Interviewer: A tryptophan sits in a loop of our target, a putative PepSY-like beta-lactamase inhibitor from Leeuwenhoekiella, with a phenylalanine beside it and charged residues nearby. The binder is an antibody Fv, numbered sequentially along each chain.

The target sequence, possibly a single domain, is: MKNVKLMLLGLTGITAVHAQDLTPDRVPQAIRASFQQNYAQATDVEWEQEYPGYSVAFEVDRMDHEIWYDKSGAILKSEQELTVDELPQGVHDALLKAHKDFTIEEVEKLDIKGKITYTVELEKGWFQEREVVVDATGKILSDLED

The starting design is: VH: EVQLQESGAELMKPGASVKISCKATGYSYISYVTEWIKQRPGHSLEWIGEIHTGDGETYYNEKVKGKVTFTADASSNTAYMQLSSLTSEDSAVYYCARRGYLRQYWGQGTTLTVSS VL: DIELTQSPATLSVTPGDSVSLSCRASQSVSNKLHWYQQKSHESPRLLIKYVSSLLSGIPSRFSGSGSGTDFTLSINSVETEDFGVYFCQQTYSENVTFGGGTKLDIK

Computed backbone of the complex, before any changes:
């Protein structure tokens, strides 16, 4: 999953490069140290200032990650791309039971202070798409046509 | 590894019917969708339609209504496309394709030649 | 039907050149625009789904951009293995359509 930054262009259409990205030295040292300790293998690291603190988007083994920190360095939420094999069995089974002929194309895990949900992109053939949000017990919370 | 194997090349006369098969190997027993695509020599790809093996639904390109029929045999993991009332306009390579986890699989293509 | 118009029809380049291939839709297809490569005597191969998402195993020199009606496939520093025909595909409507193709040839 890629973050696309929209830069505000002047009336002449001037394009700015690297808008809204923070250089690492503008991120508090406590947050950078925690990140480096836990994600030394991260690539494509991009920081943003994002109220009430900071966010970092990065990749590990080609899987997208994003972490939101408060100003003190505590994690407010985290999001990471998973493979289908990393879904809990109960979640996987619930999705397939509810969605015949669909294939799972993307899986993201959202962790908000220990509350885990999964956002799953499902596709059936070439033109039917659904986005399903499911909790860790397999309960479907949202099921929307894309 | 999943592979889609199509039936062999066909040489047919106008007015005949033909049935092209697409068998998946290396595949578990999961319901799926098979796409069918036509490519005439020197032309682009043309979507013919798709068959959904779980609920049995079919979708056809409006241009092929009445010419094409999709069927499937879940026990053999094989999808079929039947073309009727063949004309020289049906001469093409026909592909089957389906979506899998992390990738898209395509058959090798079936060449159909309709010659008067 | 949503018509996809690709330009140019043929693009002759030397390995190492960077190129951009255009796909224009007759109406908005949102982000439901995909790019395929087809080499001589081979089945098509999906390169990019949803405008800009590279499939696993596709080299990073390939990239896609655009939205709505205007889309671009870019190849940074073409390699000899990249020669072939490139098709765009829209899946916004139930009647899926492909563009006419751009042939990428060696100069």
């Amino acid at each position: 999953m890629k973050n696309v930054k929209l830069m505000l262009l002047g009336l002449t259409g001037i394009t700015a490069v690297h808008a809204q990205d923070l250089t690492p030295d503008r991120v508090p040292q406590a947050i950078r140290a925690s990140f480096q300790q836990n994600y030394a293998q991260a690539t494509d690291v991009e920081w943003e200032q994002e109220y009430p603190g900071y966010s970092v988007a990065f990749e590990v083994d080609r899987m997208d990650h994003e972490i939101w920190y408060d100003k003190s360095g505590a994690i407010l939420k985290s999001e990471q791309e998973l493979t289908v094999d990393e879904l809990p069995q109960g979640v996987h089974d619930a999705l397939l039971k509810a969605h015949k002929d669909f294939t799972i194309e993307e899986v993201e895990k959202l962790d908000i202070k220990g509350k885990i949900t999964y956002t799953v992109e499902l596709e059936k053939g070439w033109f039917q798409e659904r986005e399903v949000v499911v909790d860790a017990t397999g309960k479907i919370l949202s099921d929307l046509e894309d | 590894e999943v592979q889609l194997q199509e039936s062999g090349a066909e040489l047919m006369k106008p007015g005949a019917s033909v049935k092209i098969s697409c068998k998946a190997t290396g595949y578990s027993y999961i319901s799926y969708v098979t796409e069918w695509i036509k490519q005439r020599p020197g032309h682009s790809l043309e979507w013919i339609g798709e068959i959904h093996t779980g609920d049995g639904e079919t979708y056809y390109n409006e241009k092929v209504k009445g010419k094409v029929t999709f069927t499937a045999d879940a026990s053999s993991n094989t999808a079929y496309m039947q073309l009727s009332s063949l004309t020289s306009e049906d001469s093409a390579v026909y592909y089957c394709a389906r979506r899998g986890y992390l990738r898209q699989y395509w058959g090798q293509g079936t060449t159909l030649t309709v010659s008067s | 039907d949503i018509e996809l118009t690709q330009s140019p029809a043929t693009l002759s380049v030397t390995p190492g050149d960077s190129v951009s291939l255009s796909c224009r839709a007759s109406q908005s297809v949102s982000n439901k625009l995909h790019w395929y490569q087809q080499k001589s005597h081979e089945s098509p191969r999906l390169l990019i789904k949803y405008v800009s998402s590279l499939l696993s195993g596709i080299p990073s020199r390939f990239s896609g951009s655009g939205s709505g009606t205007d889309f671009t496939l870019s190849i940074n520093s073409v390699e000899t293995e990249d020669f072939g025909v490139y098709f765009c595909q829209q899946t916004y409507s139930e009647n899926v359509t492909f563009g006419g193709g751009t042939k990428l040839d060696i100069k």

What kind of evidence do we have?

Designer: Every structure and binding effect here is a computed prediction, not an experimental measurement. The starting design has no reliable pose on the target. Each mutant is compared with the reference, meaning the best design so far.

Interviewer: Take light K32N, in CDR-L1. What does the lysine touch, and what does replacing it do?

Designer: Without a trustworthy pose, we cannot assign it a partner. Predicted affinity decreases, so the lysine stays. The mutant's placement is just as uncertain, leaving no contacts to explain the loss.

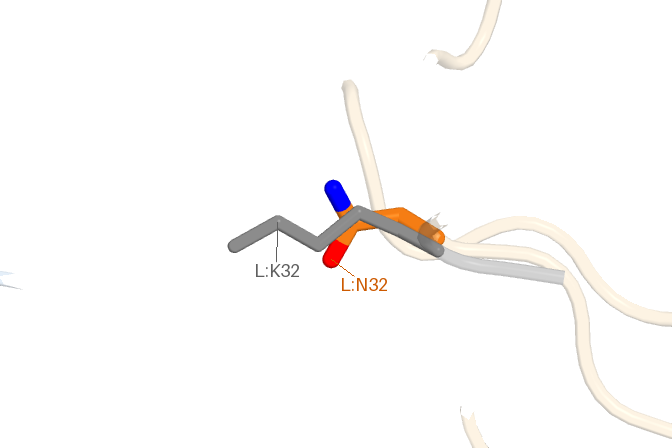
Light K32N, with no target residue near enough to draw; close-ups show old side chains in gray, new ones in orange and target residues in blue. Throughout, dashed lines are the polar contacts of just the one model drawn; a bond that most other predictions lack is treated as absent in the text.

Interviewer: What about heavy H52G, in CDR-H2?

Designer: The histidine's contacts are likewise unknown. This replacement brings a large predicted gain and becomes the reference. The complex now has a credible pose, with the glycine just grazing target D101. Since glycine offers so little itself, removing the ring probably clears an obstruction or lets the loop bend to fit.

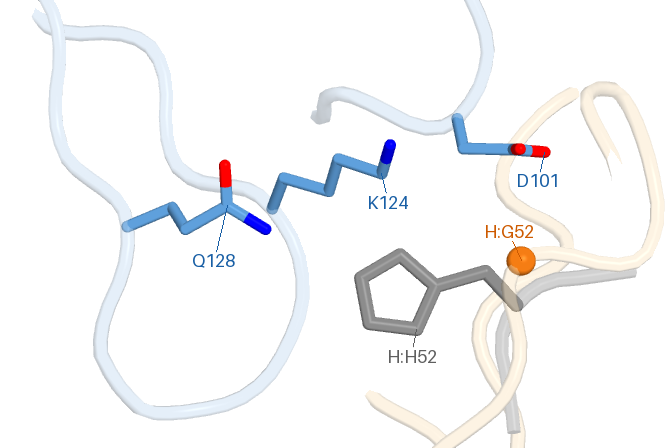
Heavy H52G, with target D101, K124 and Q128.

Interviewer: Heavy L102Q changes a CDR-H3 leucine that has no consistent contact with the target. Does that matter?

Designer: Predicted affinity increases, and the glutamine is carried forward. It only brushes target E81 and E105, but the surroundings shift. Heavy R99 now packs against target W126, and heavy Y101 against target T83. Heavy E35 moves its hydrogen bond from the backbone of W126 to the side chain, while heavy I37 and W47 lose contact with that tryptophan. A polar amide may suit this acidic neighbourhood better than leucine does.

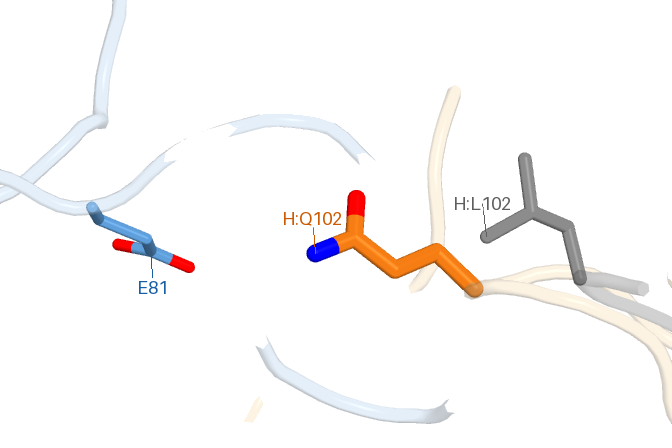
Heavy L102Q, with target E81.

Interviewer: Light Y50, in CDR-L2, hydrogen-bonds to target E123 and E129 and rests against E123. How does Y50F fare?

Designer: Predicted affinity is essentially unchanged, so we keep tyrosine. Phenylalanine lacks the hydroxyl for those bonds and leans on E129 instead. Meanwhile, heavy Y101 and Q102 form hydrogen bonds with target E105, which may compensate.

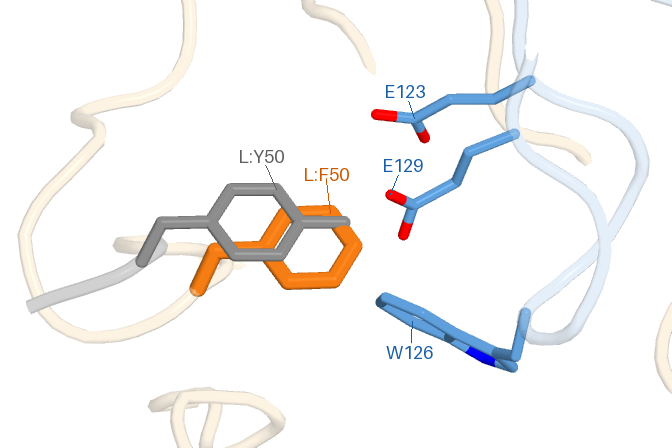
Light Y50F, with target E123, W126 and E129.

Interviewer: Heavy E35, in CDR-H1, both touches and hydrogen-bonds to target W126. What happens with E35G?

Designer: There is a predicted loss, and the glutamate stays. Glycine hardly reaches the tryptophan. Heavy W47 and A97 pick up contact with it, but heavy W47 leaves target F127, heavy E57 loses its bond to target Q128, and heavy Y101 leaves target T83. The carboxylate likely holds the tryptophan in position by accepting a hydrogen bond from its ring NH.

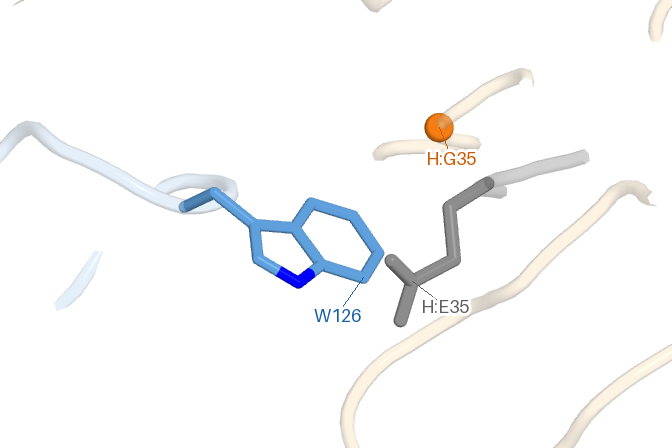
Heavy E35G, with target W126.

Interviewer: Light L54, in CDR-L2, has no regular partner on the target. And with L54Y?

Designer: The prediction stays level, and the replacement is not kept. The tyrosine does reach target R62, but that contact lies outside the main site and apparently adds little.

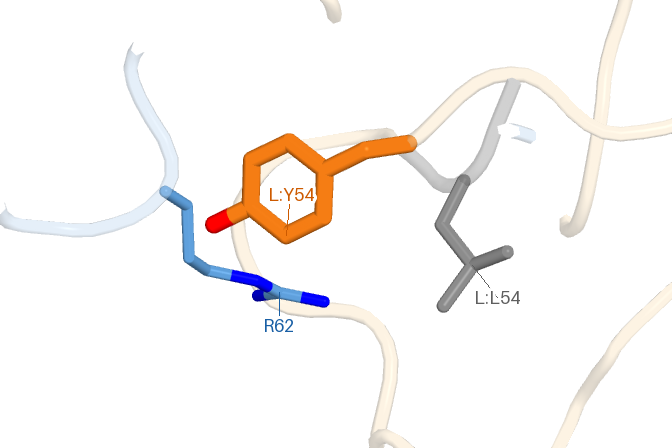
Light L54Y, with target R62.

Interviewer: How about light S93T, where the CDR-L3 serine only skims target F127?

Designer: No appreciable change is predicted, so serine remains. Threonine skims F127 too, and heavy W47 regains contact with target W126. The extra methyl group seems to find nothing useful to fill.

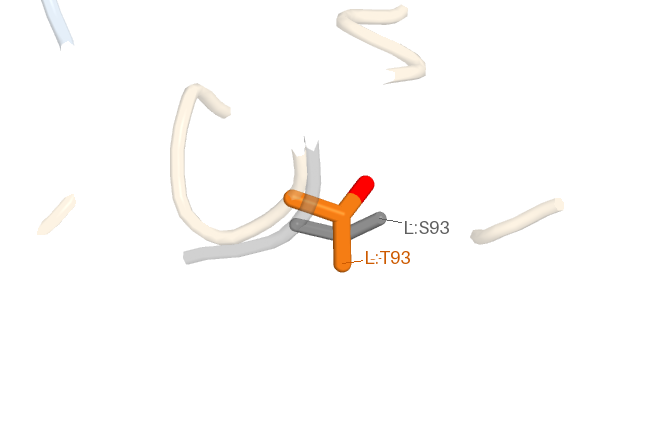
Light S93T, with no target residue near enough to draw.

Interviewer: Heavy V33, in CDR-H1, lies against target K124 and G125. What does V33S do?

Designer: Predicted affinity holds steady, and we stay with valine. Serine makes only faint contact with target D101 and G125, and heavy E35 stops packing against target W126. The backbone of heavy R99 gains a hydrogen bond to target T103, so the changes may cancel.

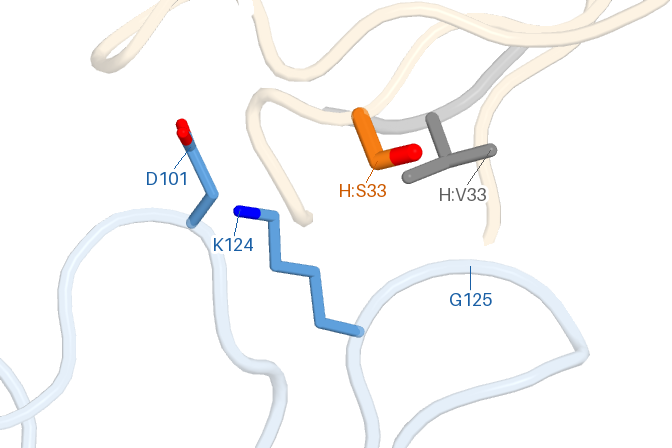
Heavy V33S, with target D101, K124 and G125.

Interviewer: Heavy Y59L swaps a CDR-H2 ring that sits against target F127 for an aliphatic side chain. What follows?

Designer: Neither a gain nor a loss is predicted, and the reference stands. Leucine still covers F127, while light T91 gains contact with that ring and heavy E50 loses it. Nonpolar surface appears sufficient here, aromatic or otherwise.

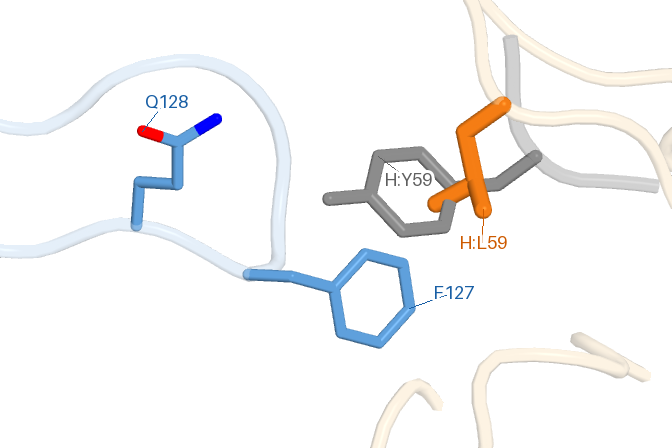
Heavy Y59L, with target F127 and Q128.

Interviewer: Heavy T34, in CDR-H1, makes no lasting contact with the target. What about T34V?

Designer: It gives a predicted gain and becomes the reference. Valine does not engage the target either. However, heavy S31 now hydrogen-bonds to both the side chain and backbone of target D101, and the backbone of heavy Y32 bonds to D101 as well. Heavy E35 gives up its packing against target W126. Exchanging a hydroxyl for a methyl plausibly seats the loop better within the antibody, presenting its neighbours to the aspartate.

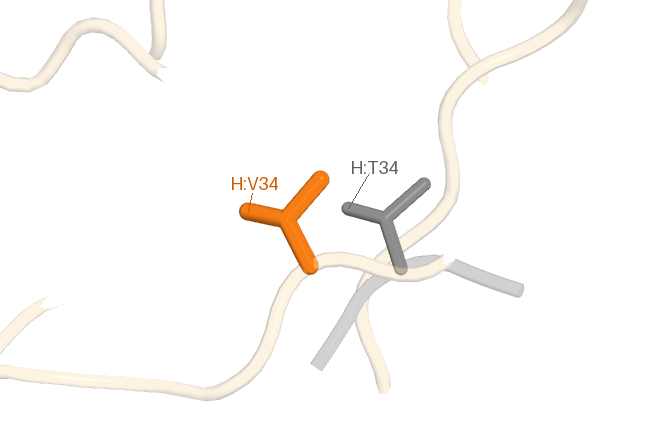
Heavy T34V, with no target residue near enough to draw.

Interviewer: Heavy G54, in CDR-H2, bonds to target D101 through its backbone. G54K puts a positive charge beside that aspartate. How does it do?

Designer: Predicted affinity decreases, so glycine is retained. The lysine rests against D101 without forming a salt bridge. Its backbone bond disappears, as do the bonds from heavy S31 and Y32 to D101. New contacts from heavy Y29 to target V84 and H92 evidently fall short. The added side chain probably disturbs a close fit that depends on backbone geometry.

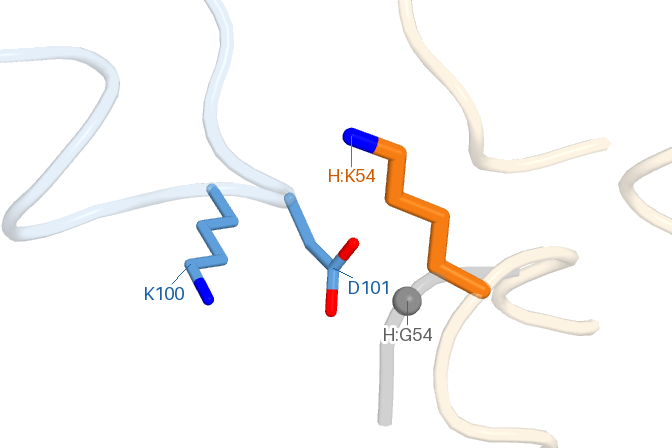
Heavy G54K, with target K100 and D101.

Interviewer: Return to light S93, at the fringe of target F127. What does S93N give?

Designer: The predicted affinity is about the same, and serine stays. Asparagine, like threonine, scarcely meets the ring. This position seems indifferent among these small polar residues.

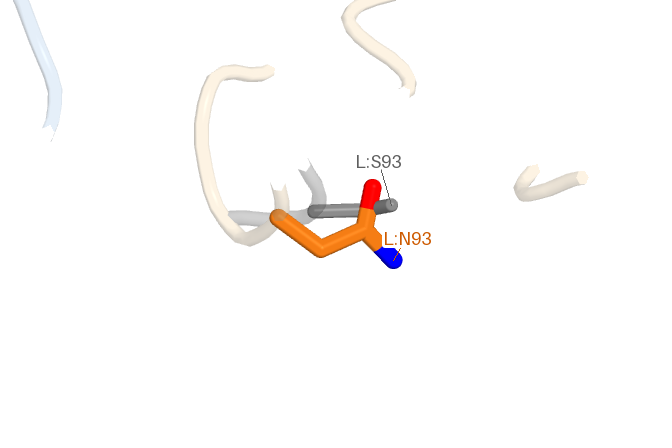
Light S93N, with no target residue near enough to draw.

Interviewer: Heavy T53, in CDR-H2, also makes a backbone hydrogen bond to target D101. And T53N?

Designer: The result is a predicted loss, so we keep threonine. Asparagine is left barely in reach of D101, and heavy S31 and Y32 again lose their bonds to it. Threonine's branched side chain may help shape the turn that holds this arrangement together.

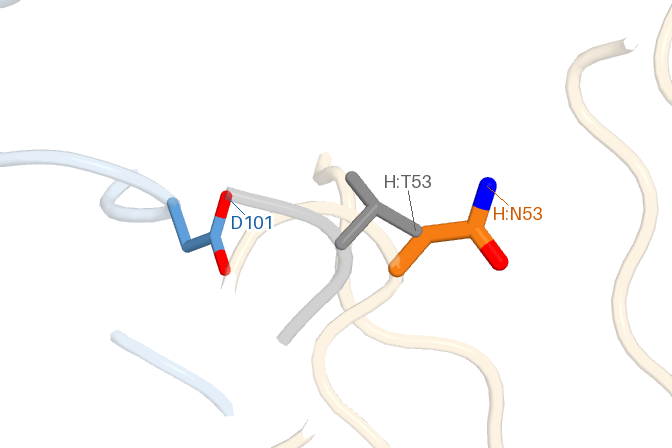
Heavy T53N, with target D101.

Interviewer: Heavy Y101, in CDR-H3, lies across target T83, V84 and E105. How does Y101F compare?

Designer: It is roughly even in predicted affinity and is not adopted. Phenylalanine keeps those contacts and adds target I104. Heavy E35 gains packing against target W126 as heavy W47 loses it, and heavy E57 settles against target K124. The ring seems to do the work, with the hydroxyl dispensable.

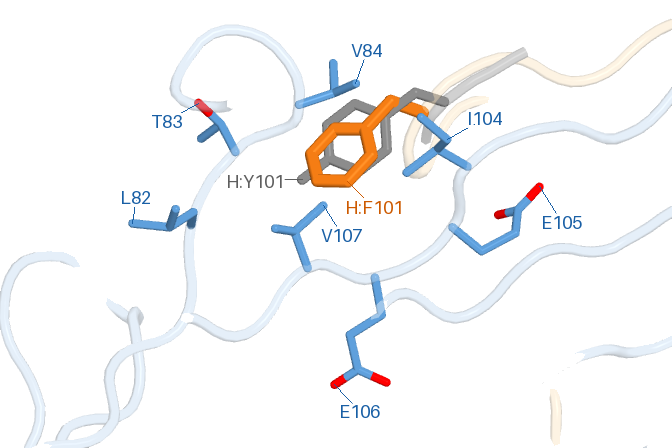
Heavy Y101F, with target L82, T83, V84, I104, E105, E106 and V107.

Interviewer: Which design comes out best overall?

Designer: The one carrying heavy T34V/H52G/L102Q, with the light chain unchanged. It shows a large predicted gain over the start and a confidently modelled interface, although none of those replacements makes much direct contact.

Its sequence is: VH: EVQLQESGAELMKPGASVKISCKATGYSYISYVVEWIKQRPGHSLEWIGEIGTGDGETYYNEKVKGKVTFTADASSNTAYMQLSSLTSEDSAVYYCARRGYQRQYWGQGTTLTVSS VL: DIELTQSPATLSVTPGDSVSLSCRASQSVSNKLHWYQQKSHESPRLLIKYVSSLLSGIPSRFSGSGSGTDFTLSINSVETEDFGVYFCQQTYSENVTFGGGTKLDIK

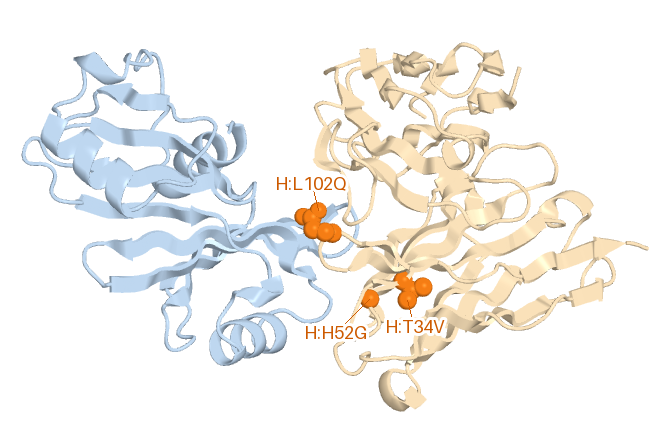
The final complex, with the target in pale blue, the binder in pale orange and side chains that differ from the start as orange spheres.

Interviewer: So what does this target want from a binder?

Designer: The predictions favor a pocket for target W126 and F127 built from both chains. Heavy W47 and R99 and light H34 and T91 surround the tryptophan, with heavy E35 as its hydrogen-bond acceptor. Heavy W47, E50 and Y59 and light E94 and V96 cover the phenylalanine, and leucine also serves at heavy 59. Nearby, a ring at heavy 101 covers target T83 and V84.

They also favor complementary charges around that pocket. Heavy D55 and E57 pair with target K124, heavy R99 with target E123, light K49 with target E105, and light K32 with target E129. Of those binder residues, only light K32 is tested by a replacement, and that comparison lacks a reliable pose.

Target D101 appears to want a close cradle of hydrogen bonds from heavy S31 and the backbones of heavy 32 and 53 to 55. The predictions favor glycine at heavy 52 and 54, threonine at heavy 53 and valine at heavy 34, along with polar glutamine at heavy 102. They argue against stripping the side chain from heavy E35, adding bulk at heavy 52 or 54, or putting asparagine at heavy 53 or light 32. The replacements tried at light 54 and 93 offer no predicted benefit.